# Replacements in a minibinder against a SWIM zinc finger protein

The target is a SWIM zinc finger family protein from Chloroflexota.

Target sequence: MKPTDIKRLQKRSRVMRVTRVTPTTLVVYSRSNPQLQHIVTIEWDRRAGIRARCTCPWAQHGGAACSHVLAALNFLAAEKHRTISFWLNVDDARRQKHRVLTLRAGDGDVFITSRPADEEKAS

Starting binder sequence: SSEEEEERLEREFREFLRRAKEEFRRRGLGRSDLHSFMFEVVDEFAEEVGGVDEDDLMERAQDYYYDIMYNIVMS

Predicted structure:
């Protein structure tokens, strides 16, 4: 996966509809086919960071960083009034000068930076 | 109609995938390379046919076409 690929998935993930079922299980709706729903499960691991599962074909074949997982993480961050961005290169993530979390993926990790959402809209 | 256009697009994509399988094997790629290769395939296909939103096609690939792509390329 190229750096431009993760940014394309990030862009798409920000417009996907998400509903939360439990604190760790979310439903993500396809934009291109609204009749499709994907179940995302997020697991926090102090040592390894974040692990995720998705019911989509991409994830079933070993990809952990599908747009559905990214959308679920966006939703969880928004509940805490934060905006997140995704990076394939840890140095690019570190240059953002924010805390870096790691999404553990099958064929490669994805790095996450988090920043406060718009202060005027946070309360 | 948009249904006819989508059916045509899927047929063309399946034909494109058969050529992509040959390239996948020629490059000596394995299962661990498949996700990266599929991004390349979707981008190349979108450029070849024209008139298709690359981001929308990538989402469709993650939602549905990835099973088709996997079965054709890995068969």
């Amino acid at each position: 996966m190229k750096p431009t690929d993760i940014k394309r998935l990030q862009k798409r993930s920000r417009v996907m509809r998400v509903t939360r079922v439990t604190p760790t299980t979310l439903v993500v709706y396809s934009r291109s086919n609204p009749q499709l729903q994907h179940i995302v499960t997020i697991e926090w691991d102090r040592r390894a960071g974040i692990r995720a599962r998705c019911t989509c074909p991409w994830a079933q074949h070993g990809g952990a960083a599908c747009s559905h997982v990214l959308a679920a993480l966006n939703f969880l961050a928004a509940e805490k009034h934060r905006t997140i961005s995704f990076w394939l290169n840890v140095d690019d993530a570190r240059r953002q000068k924010h805390r870096v979390l790691t999404l553990r993926a099958g064929d490669g990790d994805v790095f996450i930076t988090s920043r406060p959402a718009d202060e005027e809209k946070a309360s | 109609s948009s249904e006819e256009e989508e059916e045509r697009l899927e047929r063309e994509f399946r034909e494109f995938l058969r050529r992509a399988k040959e390239e996948f094997r020629r490059r000596g790629l394995g299962r661990s390379d498949l996700h990266s290769f599929m991004f390349e395939v979707v981008d190349e296909f979108a450029e070849e046919v024209g008139g298709v939103d690359e981001d929308d096609l990538m989402e469709r690939a993650q939602d549905y076409y990835y099973d088709i792509m996997y079965n054709i390329v890995m068969s």

All structures and changes in binding described here are computed predictions, not measurements.

## Q62R

The binder's Gln62, on helix 3, rests against target Trp58 and Cys66 and hydrogen-bonds to Ser67. In our computational screen, Q62R is predicted to weaken binding, so the starting design remains the running best. The mutant has no reliably modelled placement. Arginine may be too long to reproduce the amide's hydrogen bonds.

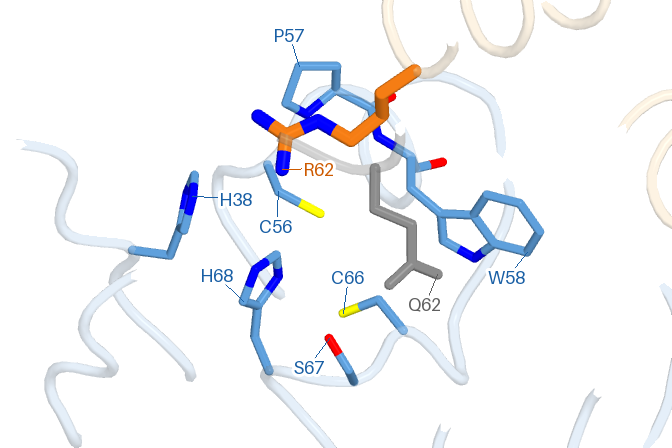
Q62R overlaid on the earlier pose, with the old side chain gray, the new one orange, and target residues including Trp58, Cys66 and Ser67 blue. The close-ups each come from a single predicted structure, whose polar contacts are dashed; the discussion ignores those that don't recur across predictions.

## D43I

The binder's Asp43, on helix 2, forms a salt bridge with target Arg8 but lies near the like-charged Asp5. With D43I introduced, predicted affinity falls, and the replacement is dropped. The mutant's contacts are uncertain, but losing the bridge plausibly costs more than relieving the repulsion gains.

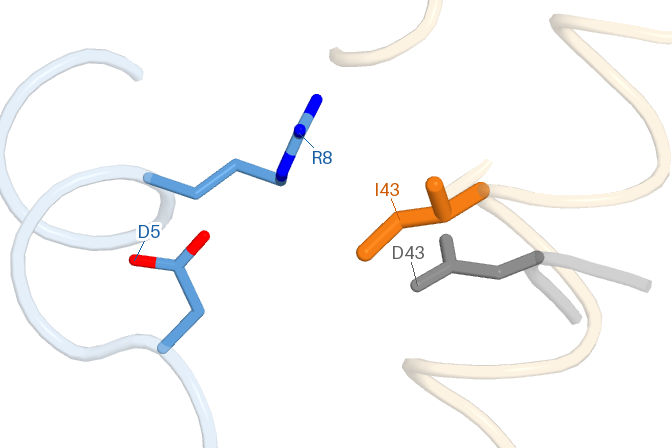
D43I beside target Asp5 and Arg8.

## E59F

On helix 3, the binder's Glu59 pairs with target Arg12 and hydrogen-bonds to Ser30 and the backbone of Arg31 and Ser32. Applied to this binder, E59F is predicted to be detrimental to binding, so Glu59 stays. No convincing complex emerges, probably because a phenyl ring offers this polar loop neither charge nor hydrogen bonds.

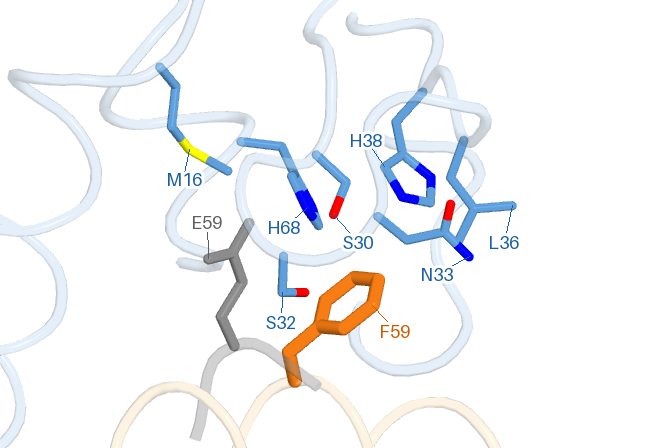
E59F overlaid on the earlier pose, near target Met16, Ser30 and Ser32.

## F39N, D63Y and Y70T

The binder's Phe39, on helix 2, nestles among target Met1, Asp5, Leu9 and Trp58. On helix 3, Asp63 hydrogen-bonds to target Ser30, His38 and His68, while Tyr70 leans on target His61. As for F39N, D63Y and Y70T together, the binder ends up binding worse in the prediction, and none is kept. Its position on the target is unresolved. Lost aromatic packing or lost hydrogen bonds could be responsible, but the effects cannot be separated.

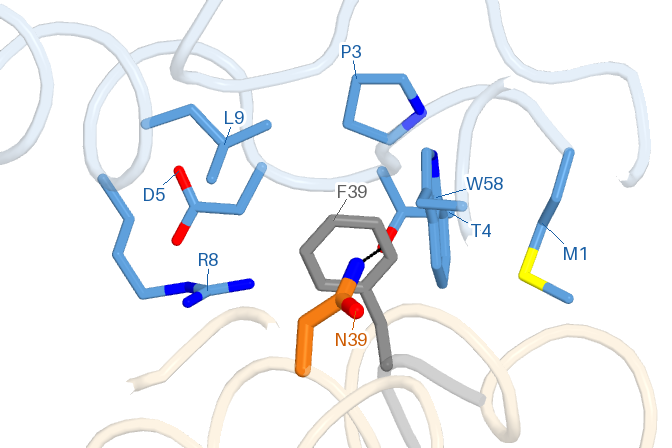
F39N among target Met1, Asp5, Leu9 and Trp58.

## R31Q, D55N and Y70Q

The binder's Arg31, on helix 2, grazes target His61, where binder Tyr70 also rests. Asp55, on helix 3, forms salt bridges with target Arg8 and Lys11. The binder is modified through R31Q, D55N and Y70Q, and its computed affinity falls, leaving the running best unchanged. The bound arrangement is uncertain. Neutralizing Asp55 is a plausible cause, though it is not tested alone.

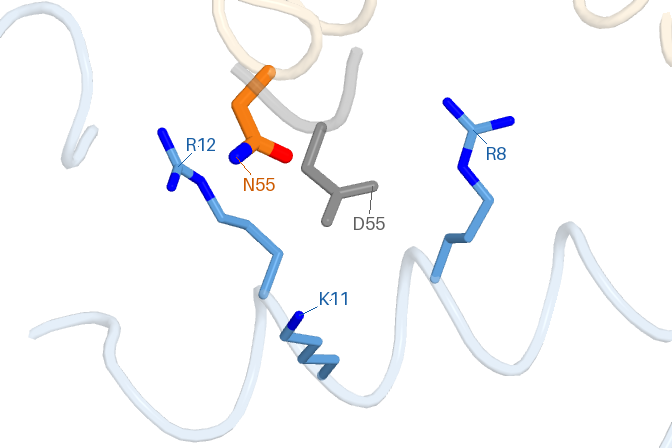
D55N overlaid on the earlier pose, beside target Arg8, Lys11 and Arg12.

## Y66F

The binder's Tyr66, on helix 3, lies against target Pro57, Trp58 and His61. In our computational screen, Y66F is predicted to strengthen binding greatly, and this mutant becomes the running best. Phe66 keeps the same partners, and binder His35 gains contact with target His61. The patch seems to suit a plain aromatic ring, perhaps because a hydroxyl must shed water there without gaining a hydrogen bond.

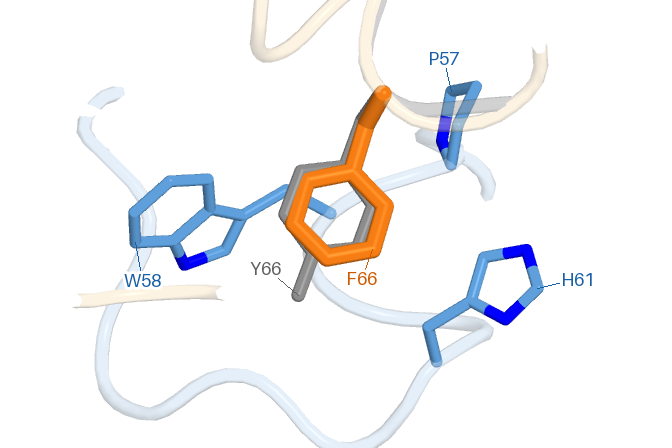
Y66F against target Pro57, Trp58 and His61.

## H35K, V42Y and E59W

On helix 2, the binder's His35 hydrogen-bonds to the backbone of target Trp58 and Gly63, and Val42 just reaches target Arg8. Binder Glu59 holds target Arg12 and the Ser30 loop. With H35K, V42Y and E59W introduced, predicted affinity falls sharply, and all are discarded. The mutant cannot be placed with confidence. Disrupting both polar anchors is a likely reason, although no single replacement can be blamed.

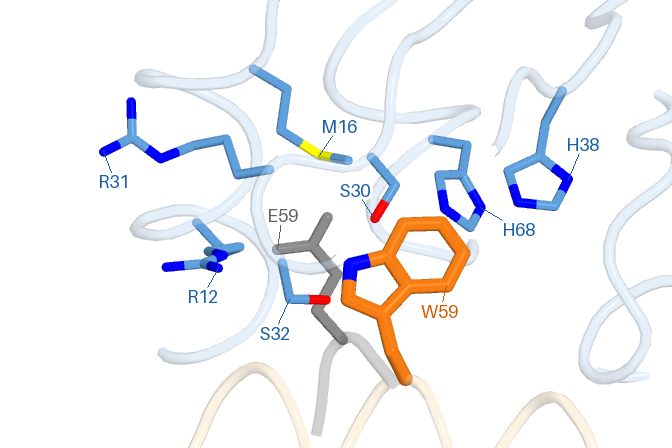
E59W overlaid on the earlier pose, near target Arg12, Ser30, Arg31 and Ser32.

## R60Y

The binder's Arg60, on helix 3, only brushes target Ser32. Applied to the running best, R60Y is predicted to be highly detrimental to binding and is not kept. Tyr60 settles against Ser32, while binder Glu59 loses its packing against target Ser30. The ring may disturb this neighboring anchor, though that is a small change for so large a loss.

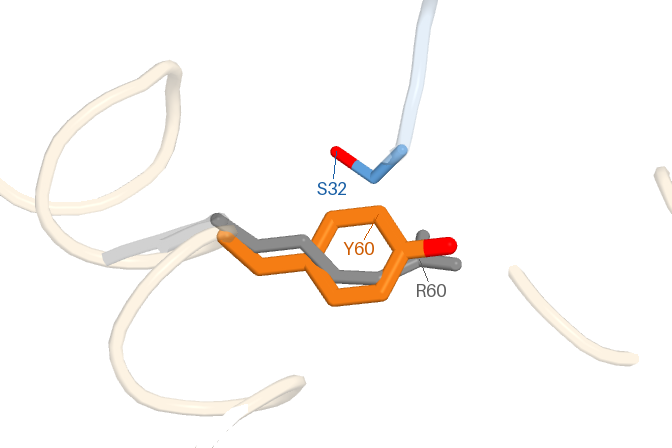
R60Y beside target Ser32.

## R60T

The same binder arginine, at the edge of target Ser32, now becomes a small threonine. With R60T, the binder is expected to end up binding far worse, so Arg60 stays. No dependable pose is found. Since both a large and a small neutral residue lose, arginine's charge or helix preference may matter, but its sparse contacts do not explain the result.

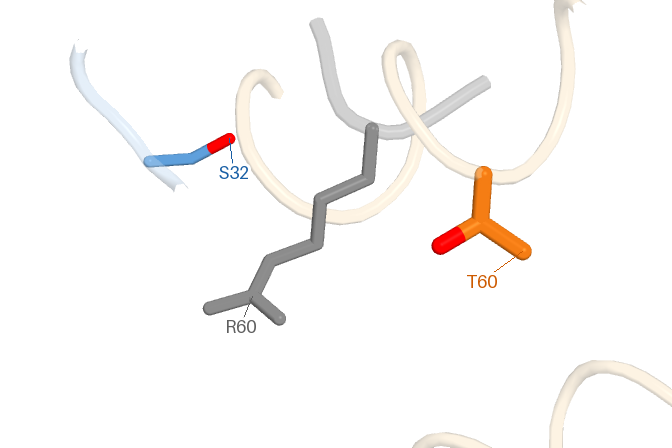
R60T overlaid on the earlier pose, beside target Ser32.

## F39Y

The binder's Phe39 contacts target Met1, Asp5, Leu9 and Trp58. Through F39Y it gains a hydroxyl, and modelled affinity falls steeply, so phenylalanine is retained. Tyr39 loses Leu9, and binder Glu59 loses its hydrogen bond and packing with target Ser30. This largely hydrophobic site appears to disfavor polar groups, which would also fit the earlier mutant containing F39N.

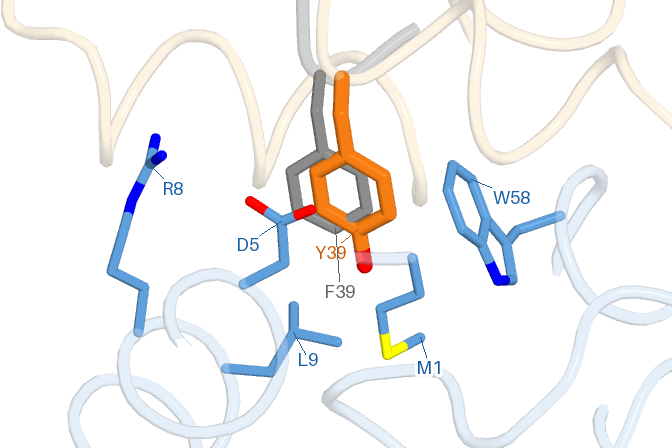
F39Y among target Met1, Asp5, Arg8, Leu9 and Trp58.

## D63W

The binder's Asp63 hydrogen-bonds to target Ser30, His38 and His68 and touches Leu36. In our computational screen, D63W is predicted to weaken binding greatly, and it is set aside. Trp63 hydrogen-bonds to target Ser30 and Ser32 and lies against Asn33, Leu36 and His38, while binder Glu59 loses packing with Ser32. The new contacts apparently cannot make up for the lost hydrogen bonds to the histidines.

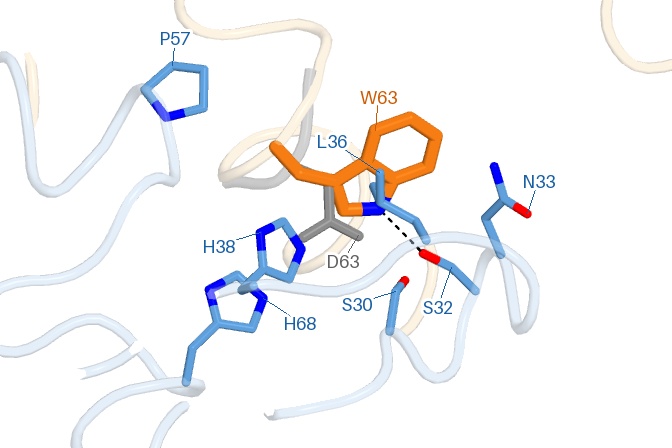
D63W among target Ser30, Ser32, Asn33, Leu36, His38 and His68.

## D63E

This replacement lengthens the binder's Asp63, the partner of target Ser30, His38 and His68, by one methylene. With D63E introduced, predicted affinity rises, and it joins Y66F in the running best. Glu63 keeps those hydrogen bonds, adds one to target Ser32, and now packs against Ser30 and both histidines as well as Leu36. The extra reach probably seats the carboxylate more snugly in this polar pocket.

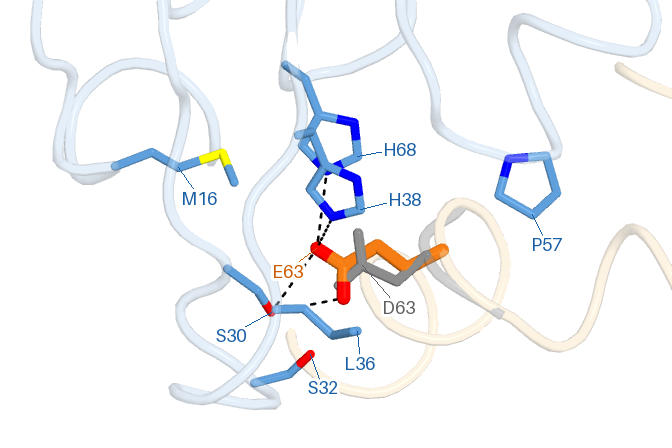
D63E among target Ser30, Ser32, Leu36, His38 and His68.

## Q62R alongside Glu63 and Phe66

In the running best, Gln62 retains its original contacts and also shares a backbone hydrogen bond with target Trp58. Applied to this binder, Q62R is predicted to be strongly detrimental to binding, so Gln62 stays. Again the complex is poorly defined, suggesting that arginine's size or charge fits badly here in either background.

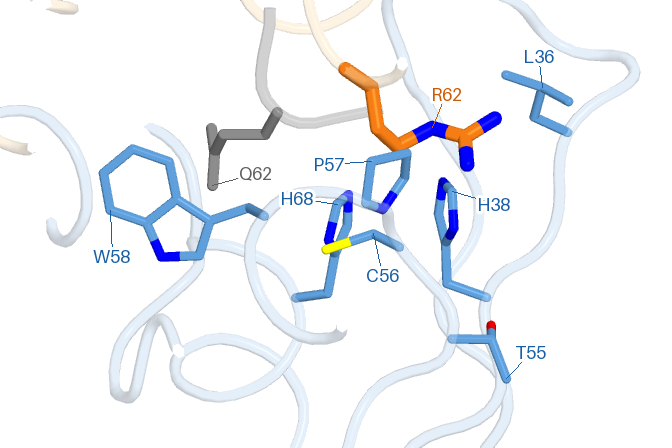
Q62R overlaid on the earlier pose, near target Cys56, Pro57, Trp58 and His68.

## E63P

The binder's Glu63 hydrogen-bonds to target Ser30, Ser32, His38 and His68. As for E63P, the binder ends up with far weaker predicted binding, and Glu63 is kept. The mutant has no trustworthy placement. Proline removes the carboxylate and probably also distorts helix 3, which carries much of the interface.

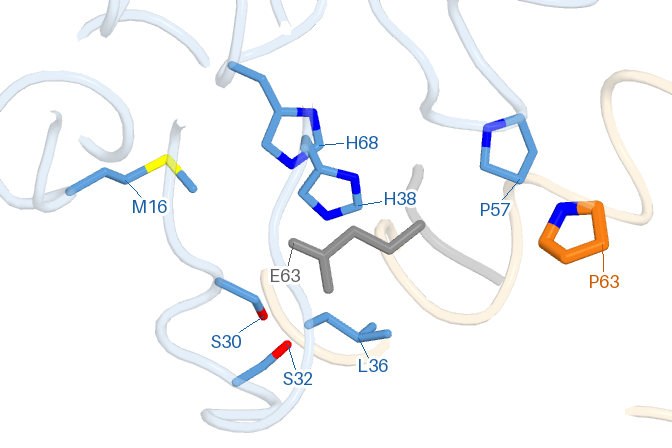
E63P overlaid on the earlier pose, near target Ser30, Ser32, His38 and His68.

## V42Y

The binder's Val42, in marginal contact with target Arg8, is now replaced alone. The binder is modified through V42Y, and its computed affinity falls sharply, so valine remains. Tyr42 makes no lasting contact with the target. The ring might crowd the binder's own helices, but the contacts leave the loss unexplained.

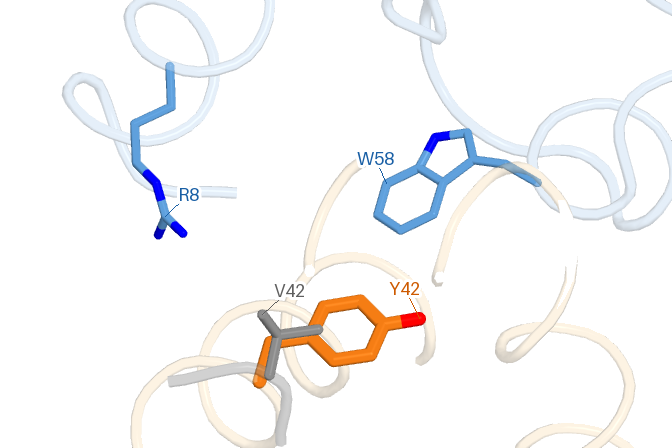
V42Y near target Arg8 and Trp58.

## M58L, Y64R and V73L

On helix 3 of the running best, Met58 touches target Arg8, Leu9 and Trp58, Tyr64 skims target Pro57, and Val73 has no stable target partner. In our computational screen, M58L, Y64R and V73L together are predicted to strengthen binding, and all are carried forward. Leu58 keeps Arg8 and Leu9 but gives up Trp58, Arg64 still only skims Pro57, and Leu73 finds no steady partner. The contacts do not explain the gain. A more stable helix is possible, but no replacement can be credited individually.

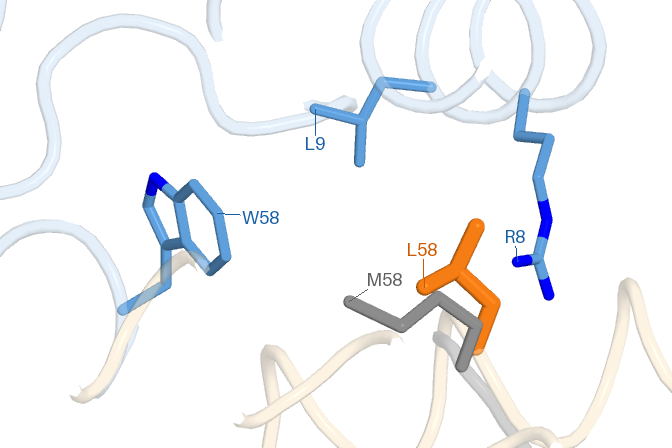
M58L beside target Arg8, Leu9 and Trp58.

## The design with M58L, D63E, Y64R, Y66F and V73L

This last mutant is the best overall, with a confidently modelled interface and far better predicted binding than the starting design.

Final binder sequence: SSEEEEERLEREFREFLRRAKEEFRRRGLGRSDLHSFMFEVVDEFAEEVGGVDEDDLLERAQERYFDIMYNILMS

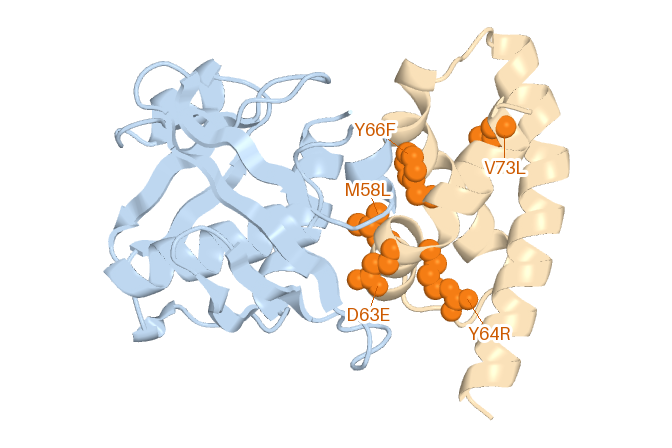
The final complex, with the target pale blue, the binder pale orange, and side chains that differ from the start as orange spheres.

## What this target wants from a binder

The predictions favor hydrophobic packing around target Trp58 and Leu9, with phenylalanine preferred to tyrosine at binder positions 39 and 66. They also favor keeping binder His35 and Gln62, which hydrogen-bond to the target backbone nearby.

At the polar site formed by target Ser30, Ser32, His38 and His68, the favored binder residue is Glu63, supported by Glu59 along the Ser30 loop. In the final model, binder Asp43, Asp55 and Asp56 pair with target Arg8, Lys11 and Arg12, respectively, matching a basic helix with acidic side chains.

On the binder, the predictions argue against aromatic rings at 59 or 63, proline at 63, arginine at 62 and isoleucine at 43. They also favor keeping Val42 and Arg60, whose replacements are costly even though these residues make little contact with the target.